The target is a DUF3574 domain-containing protein: MAYTGWLRERKRGKRSMYETKIYVGLNDSETMTQHFSTEKYVSILKNVCYSYHVAFSFSVVQGGYFHEDGQYTQENTLVLILIDTDKDIVNEIAKDLCVFFHQESVLITEDEIRAYYVNERL

The starting binder is a nanobody, numbered sequentially along its chain: EVQLVESGGGLVQPGGSLRLSCAASGFTISNYYMSWVRQAPGKGLEWIGHITLKGYTNYNPSLKSLVTISRDNSKNTLYLQMNSLRAEDTATYYCAREDIYSDEDPDFAFDYWGQGTTVTVSS

Backbone model:
């Protein structure tokens, strides 16, 4: 079931609204290599979001970092984007992604935002 | 060997309640999404709901008010609580382990099923 109501009106006050990004790397934490195709990991990401009934978007990005010994690693990363999503749900999603993607941790960033929809009826 | 064994089915009167159990062995139940599915006589499979790794539950909207899924990780056991049972709830009830890594339609890809437990709701 697809929801199109990311910014469904539930508040009438001056509540802060947040954009949350979850960065999950695709290299396995034990082998430091990517075990499944990027498309497979995207499917898993979608299934997790469906299971929590959250509206979401995502992007595939590439990153690179240097290890302590000077070795360079390039890694595909999924960025899950959640708008105005309960923090408890964000944390549960992040924990499930750690397990399914075999990661020790995932990075979460939060940005306070202002958002509104424009539709042709107005 | 992965095994799922349902129990707790039986005869119950309309309006009654019943709790089904699903004992899992060969894997740790909290590492998988786990579903309950039922099949009424002569009907297709109907998804009831599931529980995620950390315990979030999601239900078929048509059954949401009648059922509660829970899990006891120390017993490696999944539960289905059913209340206000009706004749149309007569079915074989299965627990199933979701295969989130499947290449098939991911929404209901299950790699292991129990043999089922039968619930009959009758006066």
């Amino acid at each position: 079931m697809a929801y199109t109501g990311w910014l469904r009106e539930r508040k009438r006050g001056k509540r802060s609204m947040y954009e949350t990004k979850i960065y999950v790397g695709l290299n396995d934490s034990e082998t430091m290599t990517q075990h499944f195709s990027t498309e497979k990991y995207v499917s898993i990401l979608k299934n997790v979001c469906y299971s929590y009934h959250v509206a979401f978007s995502f992007s595939v990005v590439q990153g690179g970092y240097f290890h302590e010994d000077g070795q360079y690693t390039q890694e595909n990363t999924l960025v899950l984007i959640l708008i105005d999503t309960d923090k408890d749900i964000v944390n549960e999603i992040a924990k499930d992604l750690c397990v399914f993607f075999h990661q020790e941790s995932v990075l979460i960033t939060e940005d306070e935002i202002r958002a509104y929809y424009v539709n042709e009826r107005l | 060997e992965v095994q799922l064994v349902e129990s707790g089915g039986g005869l119950v009167q309309p309006g009654g309640s019943l709790r089904l159990s699903c004992a899992a062995s060969g894997f740790t139940i909290s590492n998988y999404y786990m579903s309950w599915v039922r099949q009424a006589p002569g009907k297709g499979l109907e998804w009831i709901g599931h529980i995620t790794l950390k315990g979030y539950t999601n239900y078929n909207p048509s059954l949401k008010s009648l059922v509660t899924i829970s899990r006891d990780n120390s017993k490696n056991t999944l539960y289905l609580q059913m209340n206000s049972l009706r004749a149309e709830d007569t079915a074989t009830y299965y627990c199933a382990r979701e295969d989130i890594y499947s290449d098939e339609d991911p929404d209901f890809a299950f790699d292991y099923w129990g043999q089922g437990t039968t619930v009959t709701v009758s006066s």

All structures and changes in binding described here come from computation, not measurement.

The first variant changes E to V at binder position 98, in CDR3, where the glutamate has no stable contact with the target. The predicted effect on binding is strongly favorable, and this becomes the current lead. V98 makes no stable contact either. Binder D103 gains a hydrogen bond to target S43, while binder K54 loses target K95 and binder Y101 loses target F100. These contacts do not explain the gain, though an uncharged side chain may better support the loop.

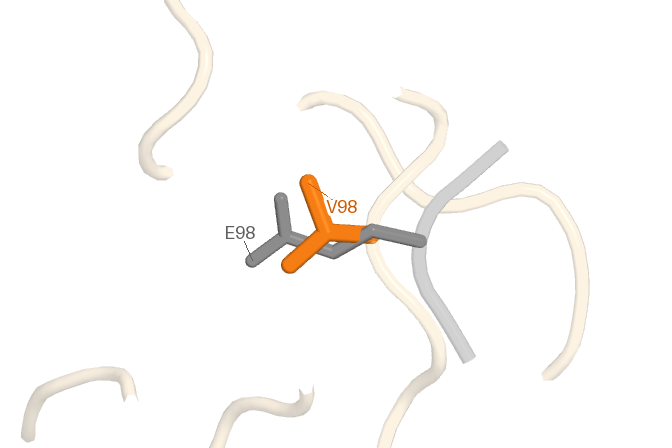
E to V at position 98, with the old side chain gray, the new one orange and no target residue (blue in other close-ups) near enough to draw. Each close-up shows one of several predicted models, with close polar atoms joined by dashes; some don't hold up in repeat predictions, and the text doesn't count them.

L to Y at position 53 (CDR2) is paired with I to W at position 100 (CDR3). L53 rests against target D96, V99 and F100, while I100 contacts target I44, N47, V48 and F100, with a backbone hydrogen bond to N47. Once both substitutions are made, the predicted interaction is severely undermined. The binder shifts: Y53 loses target V99, and W100 loses target V48 and moves its backbone bond to target K40. Binder T52 also loses its hydrogen bond to target Y52. Added bulk may be responsible, but this variant cannot separate the two substitutions.

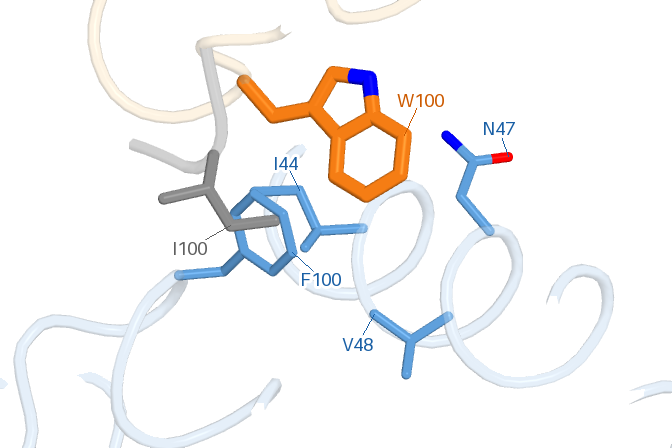
I to W at position 100 beside target I44, N47, V48 and F100, with the old binder laid onto the new pose.

Y to I at position 33, in CDR1, replaces a tyrosine that lies against target S51, D96 and F100 and hydrogen-bonds to D96. Predicted affinity is far lower than the current lead's. The binder cannot be placed reliably, so its new contacts are unknown. Isoleucine probably lacks the reach of the ring, and it has no hydroxyl to offer the aspartate.

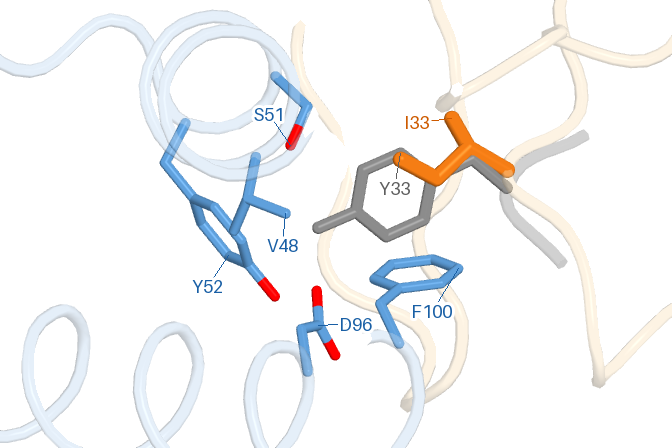
Y to I at position 33, with target S51, Y52, D96 and F100.

I to W at position 100 is next made alone, at the site touching target I44, N47, V48 and F100. The resulting nanobody is predicted to bind about as tightly as the current lead, which keeps I100. W100 retains all those partners but V48, and its backbone bond moves from target N47 to K40. The site apparently accepts a larger hydrophobic residue, which implicates binder Y53, alone or in combination, in the earlier double variant's decline.

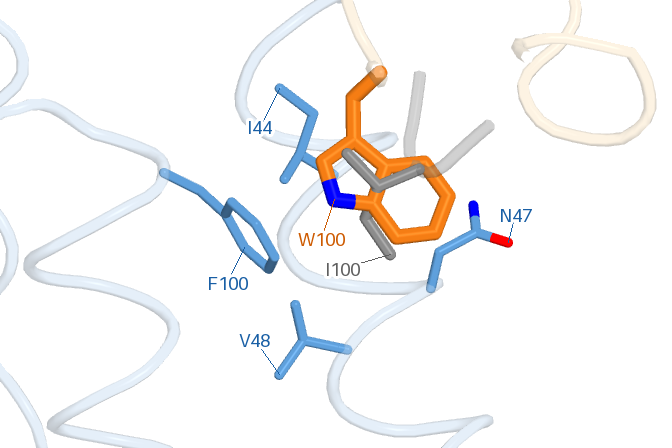
I to W at position 100, with target I44, N47, V48 and F100.

L to F at position 53 comes with D to T at position 103, in CDR3. The leucine contacts target D96, V99 and F100, and the aspartate hydrogen-bonds to target S43. The computed effect on binding is strongly unfavorable. No dependable model of the complex emerges. A ring may fit poorly at position 53, or the loss of an acid near target K40 may matter.

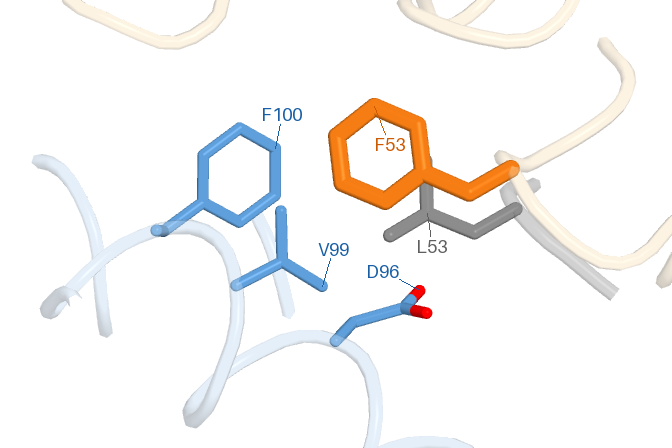
L to F at position 53, with target D96, V99 and F100.

Y to N at position 101, in CDR3, replaces a residue that touches target F36 and I44 and bonds through its backbone to target K40. With this substitution, the modelled interaction is about as strong as before, and the current lead stays. N101 sits against target K40 and I44, without the F36 contact or the backbone bond. The aromatic ring therefore seems dispensable.

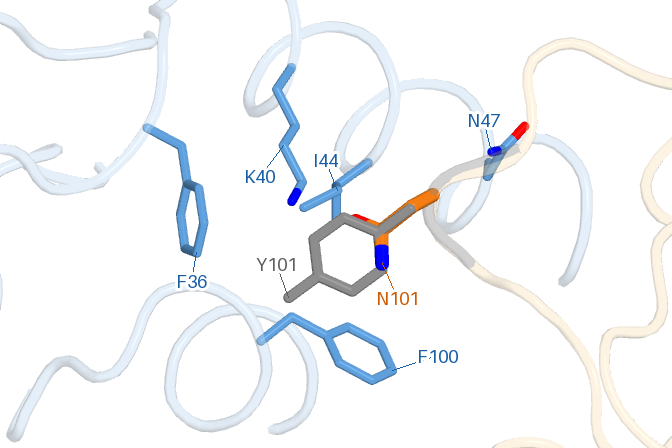
Y to N at position 101, with target F36, K40 and I44.

Y to V at position 33 is combined with S to K at position 102, in CDR3. Y33 engages target S51, D96 and F100, and the S102 backbone hydrogen-bonds to target N47. Expected affinity falls far below that of the current lead. The binder's placement is too uncertain to assign contacts. Losing the tyrosine is a plausible cause, although the lysine's share is unknown.

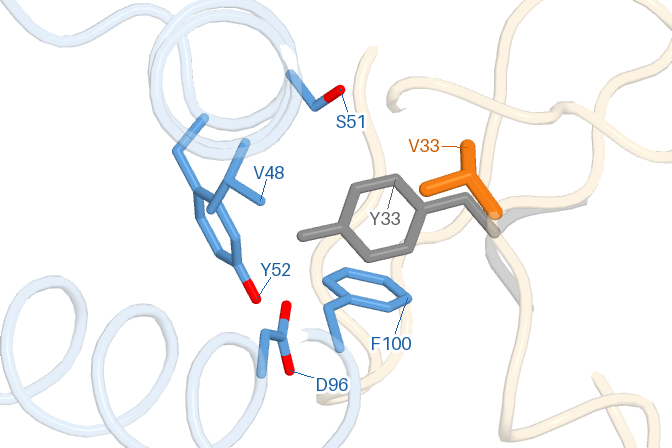
Y to V at position 33 near target S51, D96 and F100, with the variant laid onto the earlier design's pose.

Another variant carries Y to I at position 33, K to P at position 54 (CDR2) and Y to T at position 101. On the target, the first site contacts S51, D96 and F100, the second E92, and the third F36, K40 and I44. The result is predicted to be a much looser binder than the current lead. I33 only grazes target S51 and F100 and has no bond to D96. P54 still meets target E92, and T101 touches target K40 and I44. Since I33 alone is very costly, it could account for the drop.

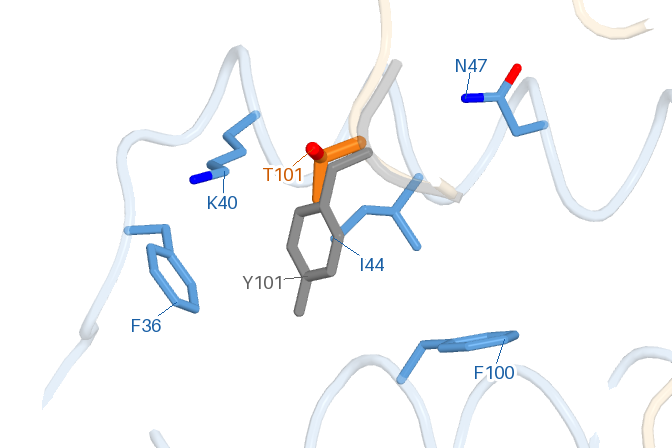
Y to T at position 101, with target F36, K40 and I44.

Y to V at position 33 is then evaluated by itself, removing the ring that meets target S51, D96 and F100. The prediction for binding is strongly unfavorable. No reliable bound arrangement is found, but the valine is evidently damaging without K102. As with isoleucine, a branched hydrophobic side chain seems a poor stand-in for tyrosine.

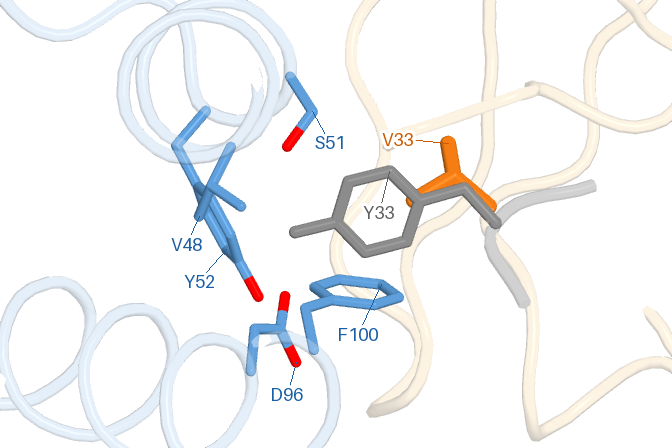
Y to V at position 33, with target S51, D96 and F100.

Y to N at position 33, K to Y at position 54 and Y to L at position 101 are made together. The old residues contact the target's S51, D96 and F100 patch, its E92, and its F36, K40 and I44 patch, respectively. With all three in place, the predicted interaction is greatly weakened. The modelled complex is too uncertain to interpret, though the outcome fits a need for Y33.

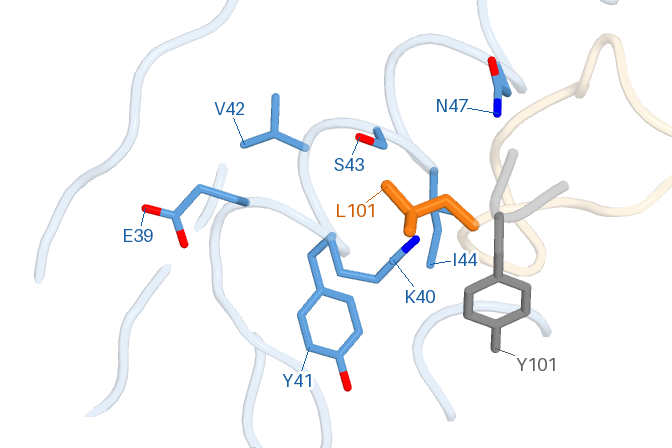
Y to L at position 101 near target K40, S43, I44 and N47, with the variant laid onto the earlier design's pose.

T to A at position 52 and L to Y at position 53 alter neighbours in CDR2. Binder T52 touches and hydrogen-bonds to target Y52, while L53 covers target D96, V99 and F100. Computed affinity is lower than the current lead's. A52 only brushes target Y52 and D96, and Y53 scarcely reaches target F100. Elsewhere, binder Y33 gains target V48 and Y52, binder W47 gains target H53, and binder K54 loses target E92. The added contacts apparently cannot make up for a poorer fit of CDR2.

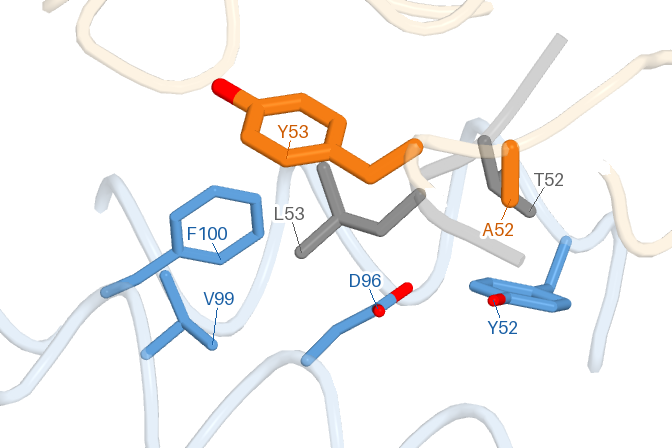
T to A at position 52 and L to Y at position 53, with target Y52, D96, V99 and F100.

N to E at position 58 changes a CDR2 residue in faint contact with target S51 and H53. This binder is expected to be about as tight as the current lead, and the substitution is not kept. E58 settles against target H53, while binder P106 loses target Y50. The two effects may cancel, or both may be minor.

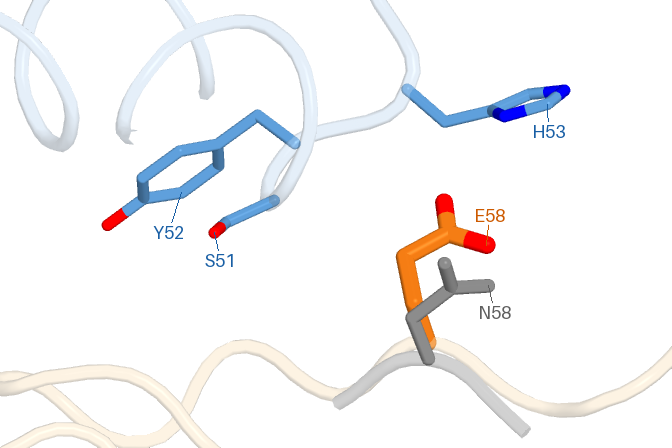
N to E at position 58, with target S51, Y52 and H53.

I to F at position 29, in CDR1, accompanies D to P at position 105 and A to N at position 109, both in CDR3. None of the old residues holds a lasting target contact. The predicted effect on binding is favorable, and all three enter the current lead. Only P105 reaches the target, lightly, at Y50. Binder K54 slips away from target E92, and binder D103 loses its bond to target S43. Proline may stiffen CDR3 in a useful shape, but the contacts do not explain the gain and no substitution is isolated.

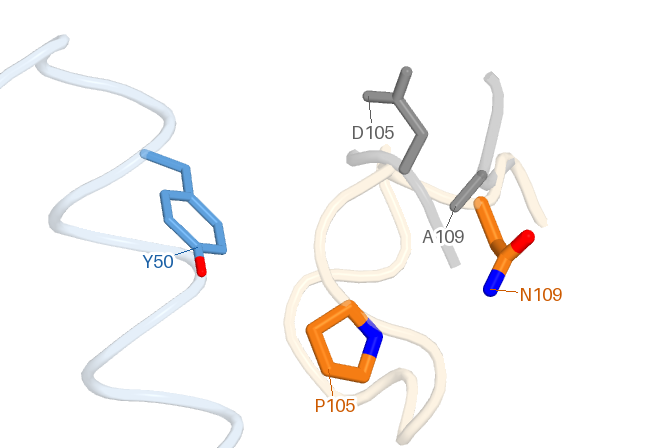
D to P at position 105 and A to N at position 109, with target Y50 and the old binder laid onto the new pose.

K to G at position 54 is paired with N to S at position 109. K54 now only skims target E92, and N109 has no persistent target contact. Once the pair is introduced, the modelled interaction is strengthened, and this becomes the current lead. G54 makes marginal contact with target E92 and D96, and S109 still has no steady partner. Glycine might ease the CDR2 turn, but either substitution could be responsible.

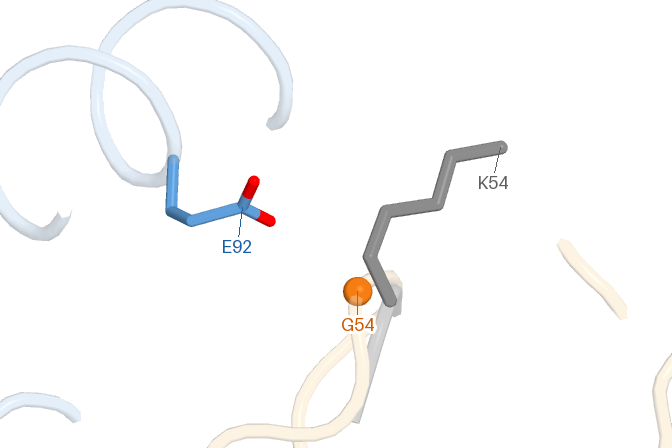
K to G at position 54, with target E92.

Y to A at position 33 comes with P to Q at position 106, in CDR3. Y33 holds its contacts with target S51, D96 and F100, and P106 leans on target Y50. Predicted affinity is far lower than the current lead's. A33 makes no stable contact, and Q106 hardly meets target Y50. Loss of the tyrosine's packing and hydrogen bond probably contributes, and loss of the proline may add to it.

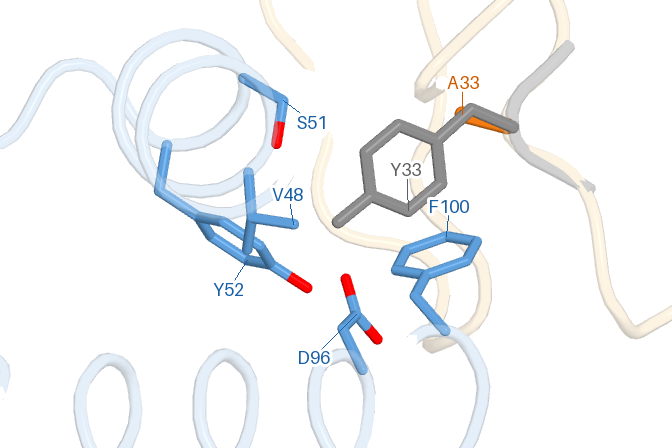
Y to A at position 33, with target S51, D96 and F100.

The best design overall is predicted to bind far better than the starting nanobody, with a confidently modelled interface. It carries I to F at position 29, K to G at position 54, E to V at position 98, D to P at position 105 and A to S at position 109.

Its sequence is: EVQLVESGGGLVQPGGSLRLSCAASGFTFSNYYMSWVRQAPGKGLEWIGHITLGGYTNYNPSLKSLVTISRDNSKNTLYLQMNSLRAEDTATYYCARVDIYSDEPPDFSFDYWGQGTTVTVSS

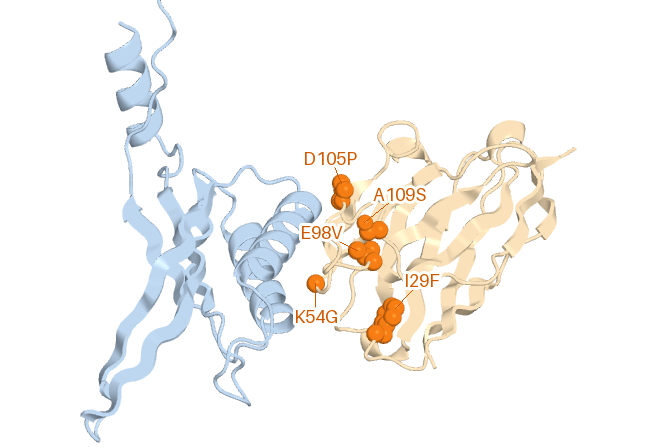
The whole final complex, with the target pale blue, the binder pale orange and side chains that differ from the start as orange spheres.

The predictions favor a binder that covers this largely helical site with hydrophobic side chains supported by hydrogen bonds. The clearest preference is tyrosine at position 33, lying against target S51, D96 and F100 and bonding to D96. Every variant lacking it fares far worse. Beside it, leucine at position 53 appears to suit target V99 and F100. Aromatic replacements there are best avoided, although each is tested only alongside another substitution.

In the final model, binder H50 and T52 hydrogen-bond to the target's S51 backbone and Y52, respectively. Binder N31 contacts target V99, and binder Y56 contacts target Y52 and I89. In CDR3, I100 lies against target N47, V48 and F100, and the backbone of positions 100 to 102 bonds to target N47 and K40. Binder D103 forms a salt bridge with target K40, and binder P106 meets target Y50. There is some latitude, since W100, N101 and E58 are each tolerated in the binder.

The predicted gains come from positions with little or no direct contact. Valine is strongly favored over glutamate at position 98, while F29, G54, P105 and S109 are supported only in the combinations tested.